Target, a bacterial thiol reductase thioredoxin: MFQDFDPHRPEPARESVDAMKGPAVLEFGANWCPICQGAQPLIKAALDKHPEIEHIKVEDGKGKPLGRSYKVKLWPTLIFLKDGQEVARLVRPDNGGAIAKALAEL

Starting nanobody (VHH), numbered sequentially along the chain: QVQLVESGGGLVQAGGSLRLSCAASGITSSNIFRGWYRQAPGKERELVAGIFLRIGKTYYADSVKGRFTISRDNAKNTVYLQMNSLKPEDTAVYYCAAFDVDDIRLAYWGQGTQVTVSS

All structures, and all judgements of whether an edit strengthened, weakened or preserved binding, were computed rather than measured.

## Step 1

The variant carrying Phe52→Val in CDR2 and Asp103→Trp in CDR3 was predicted to bind far less avidly than the starting design, which remained the baseline. Phe52 had packed against the target's helical residues Pro34 and Ile35, whereas Asp103 had only grazed target Lys73 and Leu74. The variant could not be placed reliably on the target. Shrinking a hydrophobic contact or replacing an acid near a lysine with a bulky ring could each have been responsible.

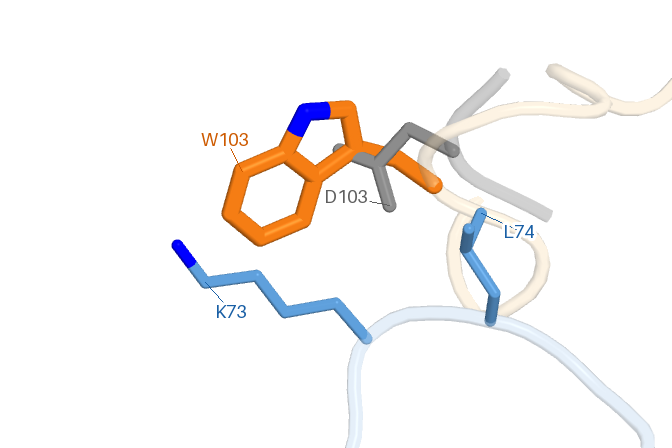
Asp103→Trp beside target Lys73 and Leu74, with the old side chain in gray, the new one in orange and target residues in blue. Dashes in these pictures mark polar contacts in a single prediction; only those that persist from model to model count as bonds in the text.

## Step 2

With Phe33→Met in CDR1 and Arg105→Lys in CDR3, the modelled binding was much weaker, and neither edit was kept. Binder Phe33 had rested on target Pro34, and Arg105 had lain against target Lys73 despite their like charges. No dependable pose emerged. Methionine gave up the ring that faced the proline and lysine preserved the charge conflict, but their effects could not be separated.

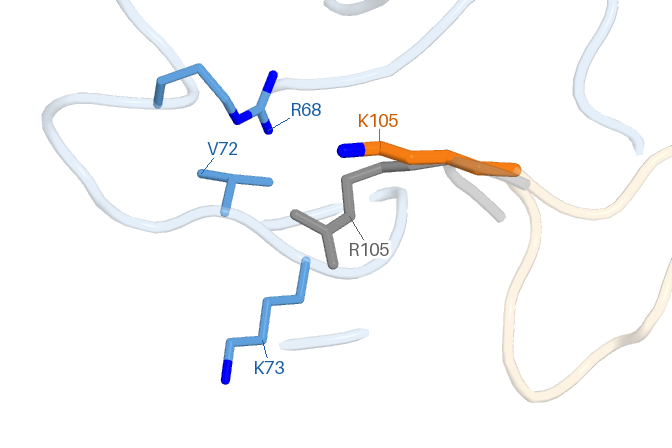
Arg105→Lys with target Arg68, Val72 and Lys73.

## Step 3

Computation placed the CDR3 edit Val101→Gln far below the baseline, and it was discarded. Val101 had hydrogen-bonded to target Arg92 through its backbone, and the variant had no well-defined binding mode. Glutamine could in principle make the same bond, so the contacts did not explain the loss. The β-branched valine may have helped to shape the loop.

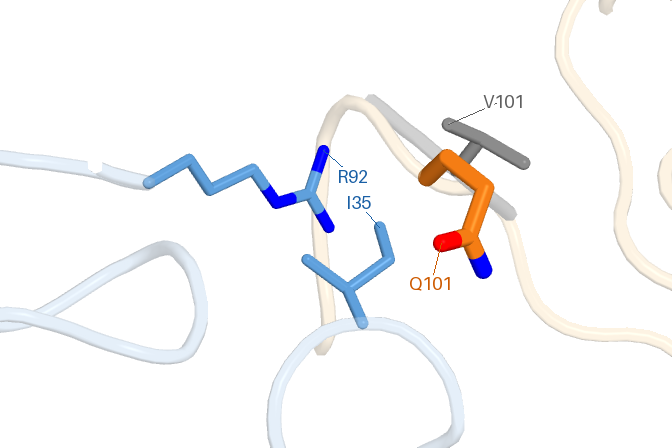
Val101→Gln with target Ile35 and Arg92.

## Step 4

With Arg105→Tyr and Ala107→Pro in place in CDR3, the target was predicted to be engaged better, and this variant became the baseline. Where arginine had met only Lys73, Tyr105 packed against target loop residues Asp60, Gly61, Val72, Lys73 and Trp75, and hydrogen-bonded to Asp60 and the Val72 backbone. Pro107 lay on target Trp32 as alanine had, while framework Trp109 lost its contact with that residue. Replacing a repelled cation with a neutral ring able to hydrogen-bond plausibly helped, although the proline may also have contributed.

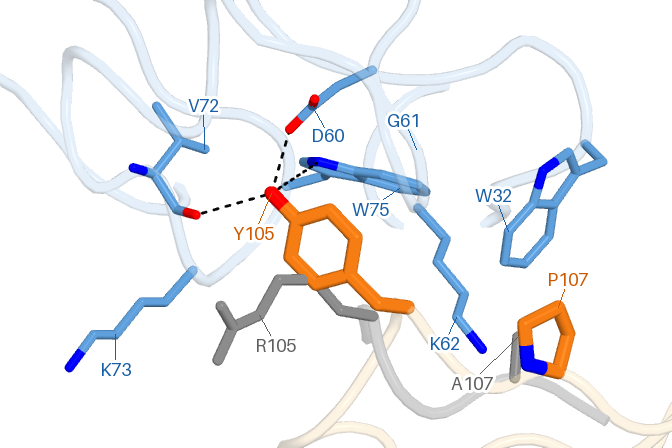
Arg105→Tyr and Ala107→Pro with target Trp32, Asp60, Gly61, Lys62, Val72, Lys73 and Trp75.

## Step 5

The Ile104→Met variant, altered in CDR3, was expected to bind about as well as the baseline, so isoleucine stayed. In the baseline, Ile104 packed against target Leu74 and Trp75. The longer, unbranched methionine reached Trp32 and Cys33 as well, but this wider hydrophobic contact brought no evident predicted benefit in this background.

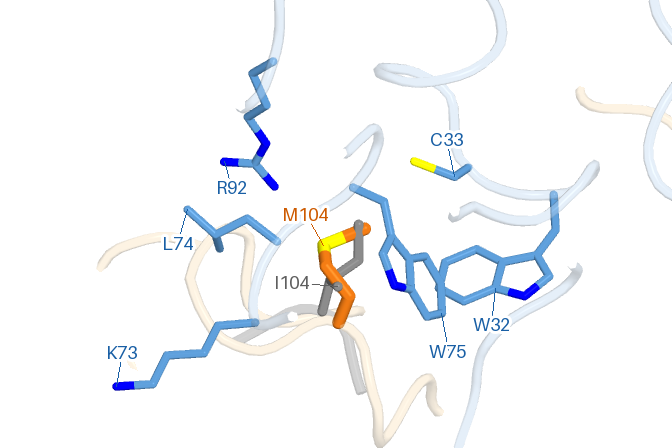
Ile104→Met with target Trp32, Cys33, Lys73, Leu74, Trp75 and Arg92.

## Step 6

All told, Val101→Pro with Tyr105→Asn bound much more weakly in the model, and the pair was dropped. The position of the nanobody on the target became uncertain. Proline lacks an amide hydrogen and restricts the backbone, which may have disturbed the segment bonded to target Arg92. Asparagine was probably too small to reproduce the tyrosine's packing and its bonds to target Asp60 and Val72.

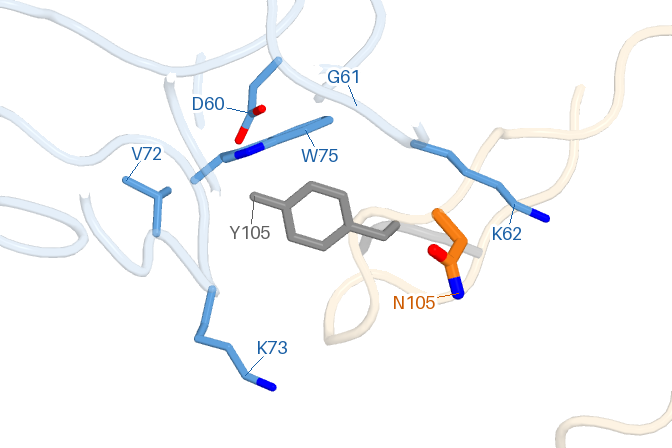
Tyr105→Asn with target Asp60, Gly61, Lys62, Val72, Lys73 and Trp75.

## Step 7

Phe99→Tyr, in CDR3, ranked below the baseline in predicted binding and was not retained. Both rings packed against target Trp32 and Pro34. Elsewhere, binder Trp109 regained contact with Trp32 and Tyr105 ceased to pack on target Asp60. The added hydroxyl gained no hydrogen bond to the target and may have suited this nonpolar patch poorly, though the contacts gave no clear cause.

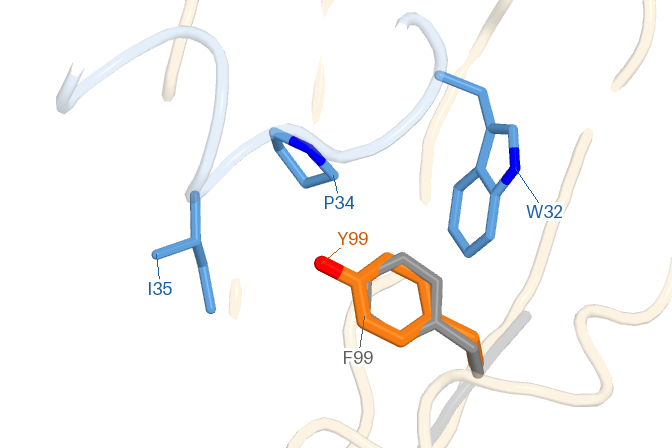
Phe99→Tyr with target Trp32, Pro34 and Ile35.

## Step 8

With Phe33→His and Ile104→Gln, predicted engagement of the target improved, and both edits entered the baseline. Binder His33 kept a ring against target Pro34. Gln104 gave up contact with target Leu74 but still packed on Trp75, and its new hydrogen bonds reached the Trp75 backbone and Arg92. Binder Trp109 returned to target Trp32, while Phe52 lost contact with Pro34. The glutamine amide may have exploited polar groups bordering the hydrophobic patch, but neither edit was tested alone.

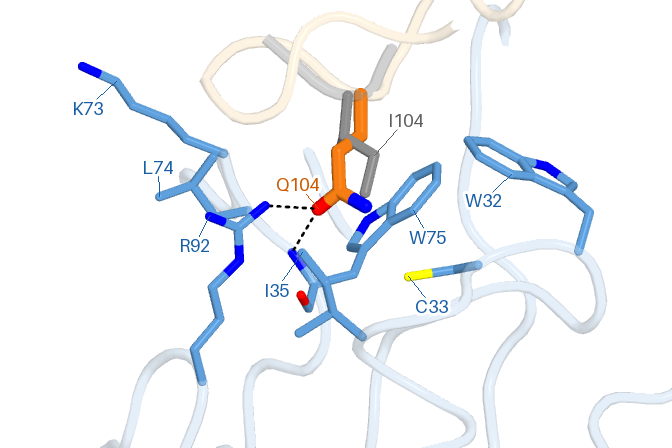
Ile104→Gln with target Trp32, Cys33, Ile35, Lys73, Leu74, Trp75 and Arg92.

## Step 9

The Pro107→Tyr variant was predicted to bind more avidly than the baseline and replaced it. Proline had touched only target Trp32. Tyrosine also packed against Gly61, Lys62 and Trp75, and formed hydrogen bonds with Lys62, one through its own backbone and one to the lysine's. In addition, binder Phe99 reached target Ile35, Asp103 packed on Lys73, and Gln104 formed a main-chain hydrogen bond with Lys73. A large ring and a less constrained backbone apparently let CDR3 settle more fully against the target's loops.

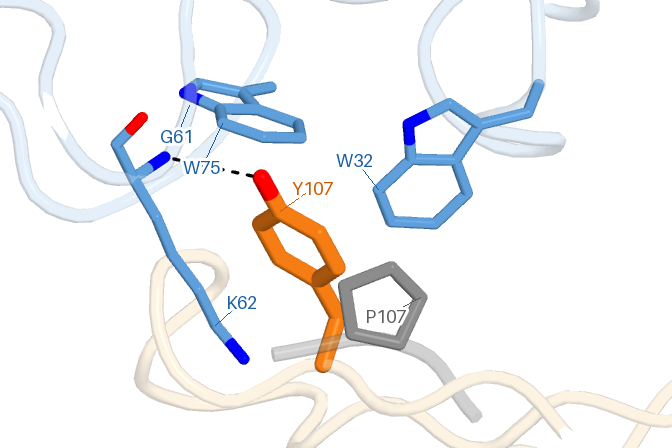
Pro107→Tyr with target Trp32, Gly61, Lys62 and Trp75.

## Step 10

Together, Asp103→Ser and Tyr105→Glu greatly weakened the computed binding, and the baseline stood. Asp103 had lain against target Lys73, and the broad footprint of Tyr105 by now included helical Arg68. Neither replacement held a persistent contact with the target. Although basic residues were nearby, glutamate lacked the ring and may have been repelled by target Asp60, while serine removed a charge complementary to Lys73.

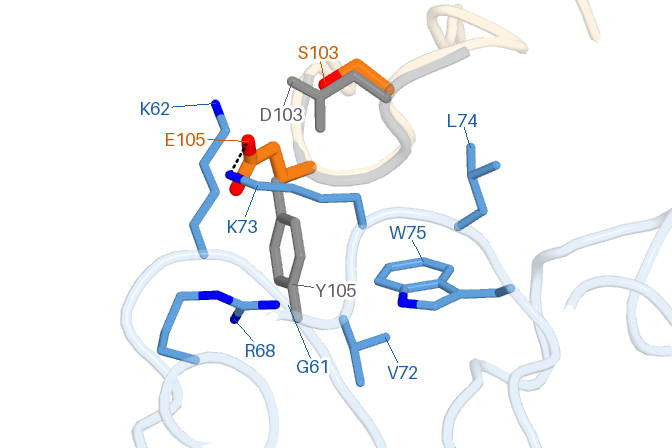
Tyr105→Glu and Asp103→Ser with target Gly61, Lys62, Arg68, Val72, Lys73, Leu74 and Trp75.

## Step 11

The combination of Tyr59→Asp in CDR2 and Tyr105→Phe fell far below the baseline in the prediction and was set aside. Tyr59 had packed on target Pro34, whereas aspartate made no lasting contact. Phe105 kept most of the tyrosine's packing but lost contact with target Val72, along with the hydrogen bonds to Asp60 and the Val72 backbone. Binder Asp103 also left target Lys73, and Tyr107 left Gly61 and Trp75. This suggested that the hydroxyl helped anchor CDR3, although the new charge at position 59 could also have been costly.

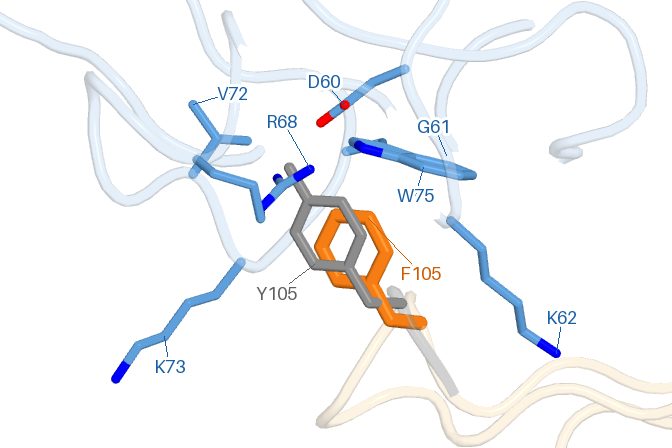
Tyr105→Phe with target Asp60, Gly61, Lys62, Arg68, Val72, Lys73 and Trp75.

## Step 12

With Phe99→Asn and Tyr107→Arg, the target was predicted to be engaged far worse, and both edits were rejected. The model yielded no trustworthy arrangement of the complex. Both original rings had packed on target Trp32, with Phe99 also covering Pro34 and Ile35, and Tyr107 extending to Gly61, Lys62 and Trp75. Losing them presumably stripped much of the aromatic packing, and arginine would have brought a positive charge near Lys62.

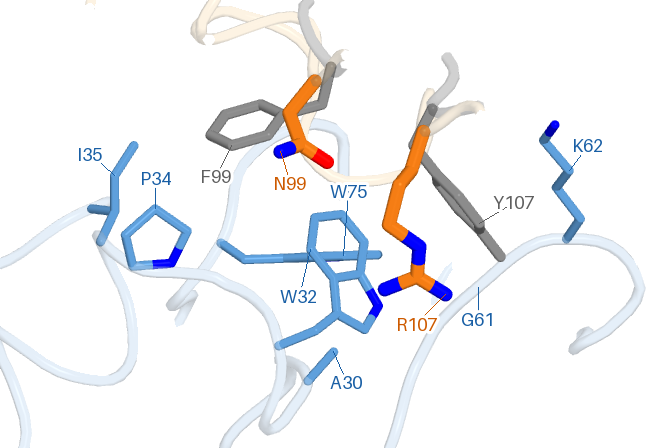
Tyr107→Arg and Phe99→Asn, laid onto the earlier design's pose, with target Ala30, Trp32, Pro34, Ile35, Gly61, Lys62 and Trp75.

## Step 13

The variant with Gln104→Ile and Tyr105→Arg, both starting residues, was expected to bind less avidly than the baseline and was not adopted. Ile104 packed on target Trp32, Leu74 and Trp75 and kept the main-chain bond to Lys73, but lacked glutamine's bonds to Trp75 and Arg92. Arg105 lost the tyrosine's packing and hydrogen bonds and sat near the like charge of target Arg68. Position 105 seemed the likelier cause, although the edits were not separated.

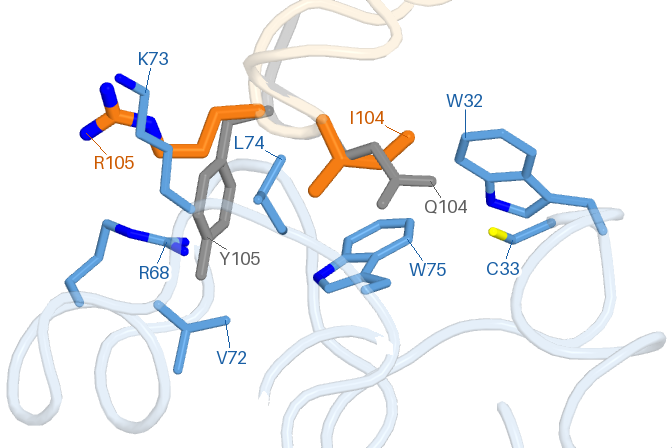
Tyr105→Arg and Gln104→Ile with target Trp32, Cys33, Arg68, Val72, Lys73, Leu74 and Trp75.

## Step 14

On its own, Tyr59→Ser left the modelled binding essentially unchanged, and tyrosine was retained. Serine did not maintain the contact with target Pro34, which therefore appeared dispensable. Loss of this ring alone was thus unlikely to explain step 11, leaving the aspartate's charge, the missing hydroxyl at position 105, or both.

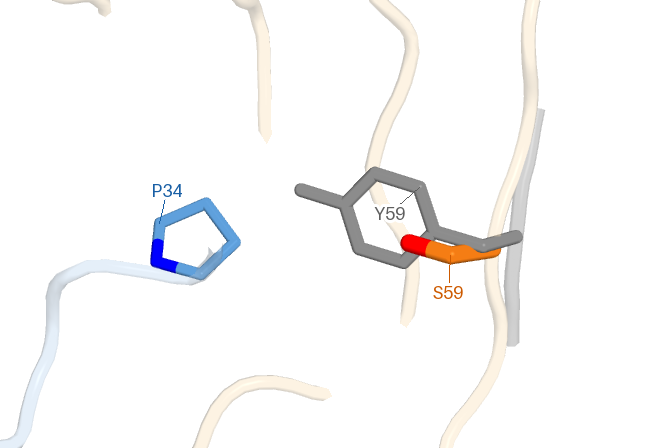
Tyr59→Ser with target Pro34.

## Step 15

Computation put Gln104→Met above the baseline, and the edit was carried forward. Methionine surrendered the hydrogen bonds to the target's Trp75 backbone and Arg92, kept the main-chain bond to Lys73, and extended the packing from Trp75 to Trp32, Cys33 and Leu74. A flexible nonpolar chain appeared to fill this site better than the amide. Methionine had merely matched isoleucine in step 5, but both the residue replaced and the background, now including His33 and Tyr107, differed here.

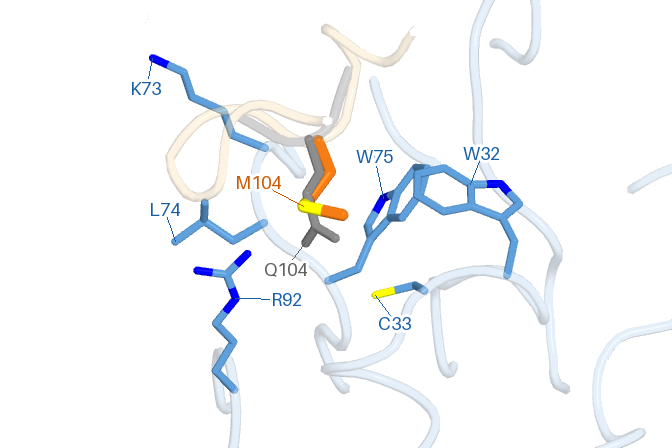
Gln104→Met with target Trp32, Cys33, Lys73, Leu74, Trp75 and Arg92.

## Step 16

With Asp103→Arg in place, predicted engagement was far poorer, and aspartate was kept. Aspartate had packed against target Lys73, whereas arginine only brushed Lys73 and Leu74, and binder Tyr105 also lost its contact with Lys73. Charge reversal beside the lysine was a plausible cause, consistent with the predicted losses in both other variants that removed this acid.

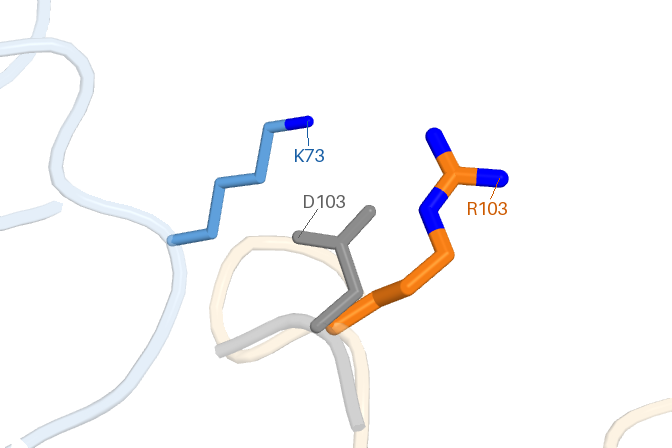
Asp103→Arg with target Lys73.

## Final design

The best design was that of step 15, which differed from the start by Phe33→His, Ile104→Met, Arg105→Tyr and Ala107→Tyr. It had a confidently modelled interface and was predicted to bind far better than the starting nanobody.

Final sequence: QVQLVESGGGLVQAGGSLRLSCAASGITSSNIHRGWYRQAPGKERELVAGIFLRIGKTYYADSVKGRFTISRDNAKNTVYLQMNSLKPEDTAVYYCAAFDVDDMYLYYWGQGTQVTVSS

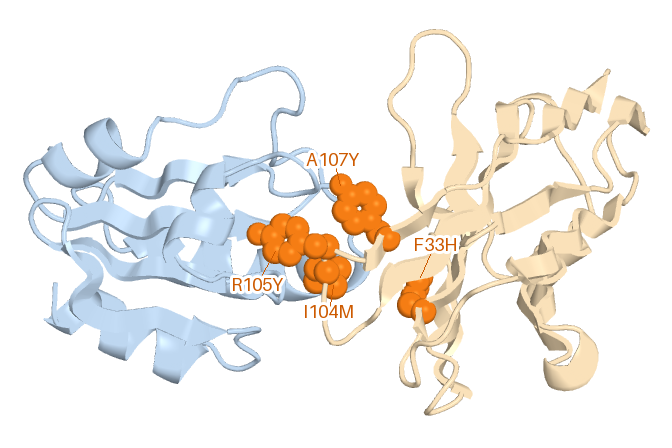
The whole final complex, with the target in pale blue, the binder in pale orange and the side chains that differ from the start as orange spheres.

## What the predictions favored

The predictions favored an interface carried mainly by CDR3, with aromatic and nonpolar side chains gathered around target Trp32 and Trp75. Tyrosine at binder position 107 spanned both tryptophans and bonded to Lys62. Tyrosine at 105 offered packing together with hydrogen bonds to target Asp60 and Val72, and every variant that replaced it fared worse, though always alongside another edit. Position 104 suited a flexible hydrophobic methionine in the final background, and position 99 preferred phenylalanine over tyrosine against target Trp32, Pro34 and Ile35. Valine at 101, bonded through its backbone to target Arg92, and aspartate at 103, beside Lys73, were best preserved.

Outside CDR3, binder His33 and Leu47 covered target Pro34, Phe52 met Ile35, and framework Tyr37 and Trp109 flanked Trp32. The ring at position 59 appeared optional. The predictions argued against positive charge at 103 or 105 near target Lys73 and Arg68, against glutamine or proline at 101, and against trading the CDR3 rings for small polar or charged side chains.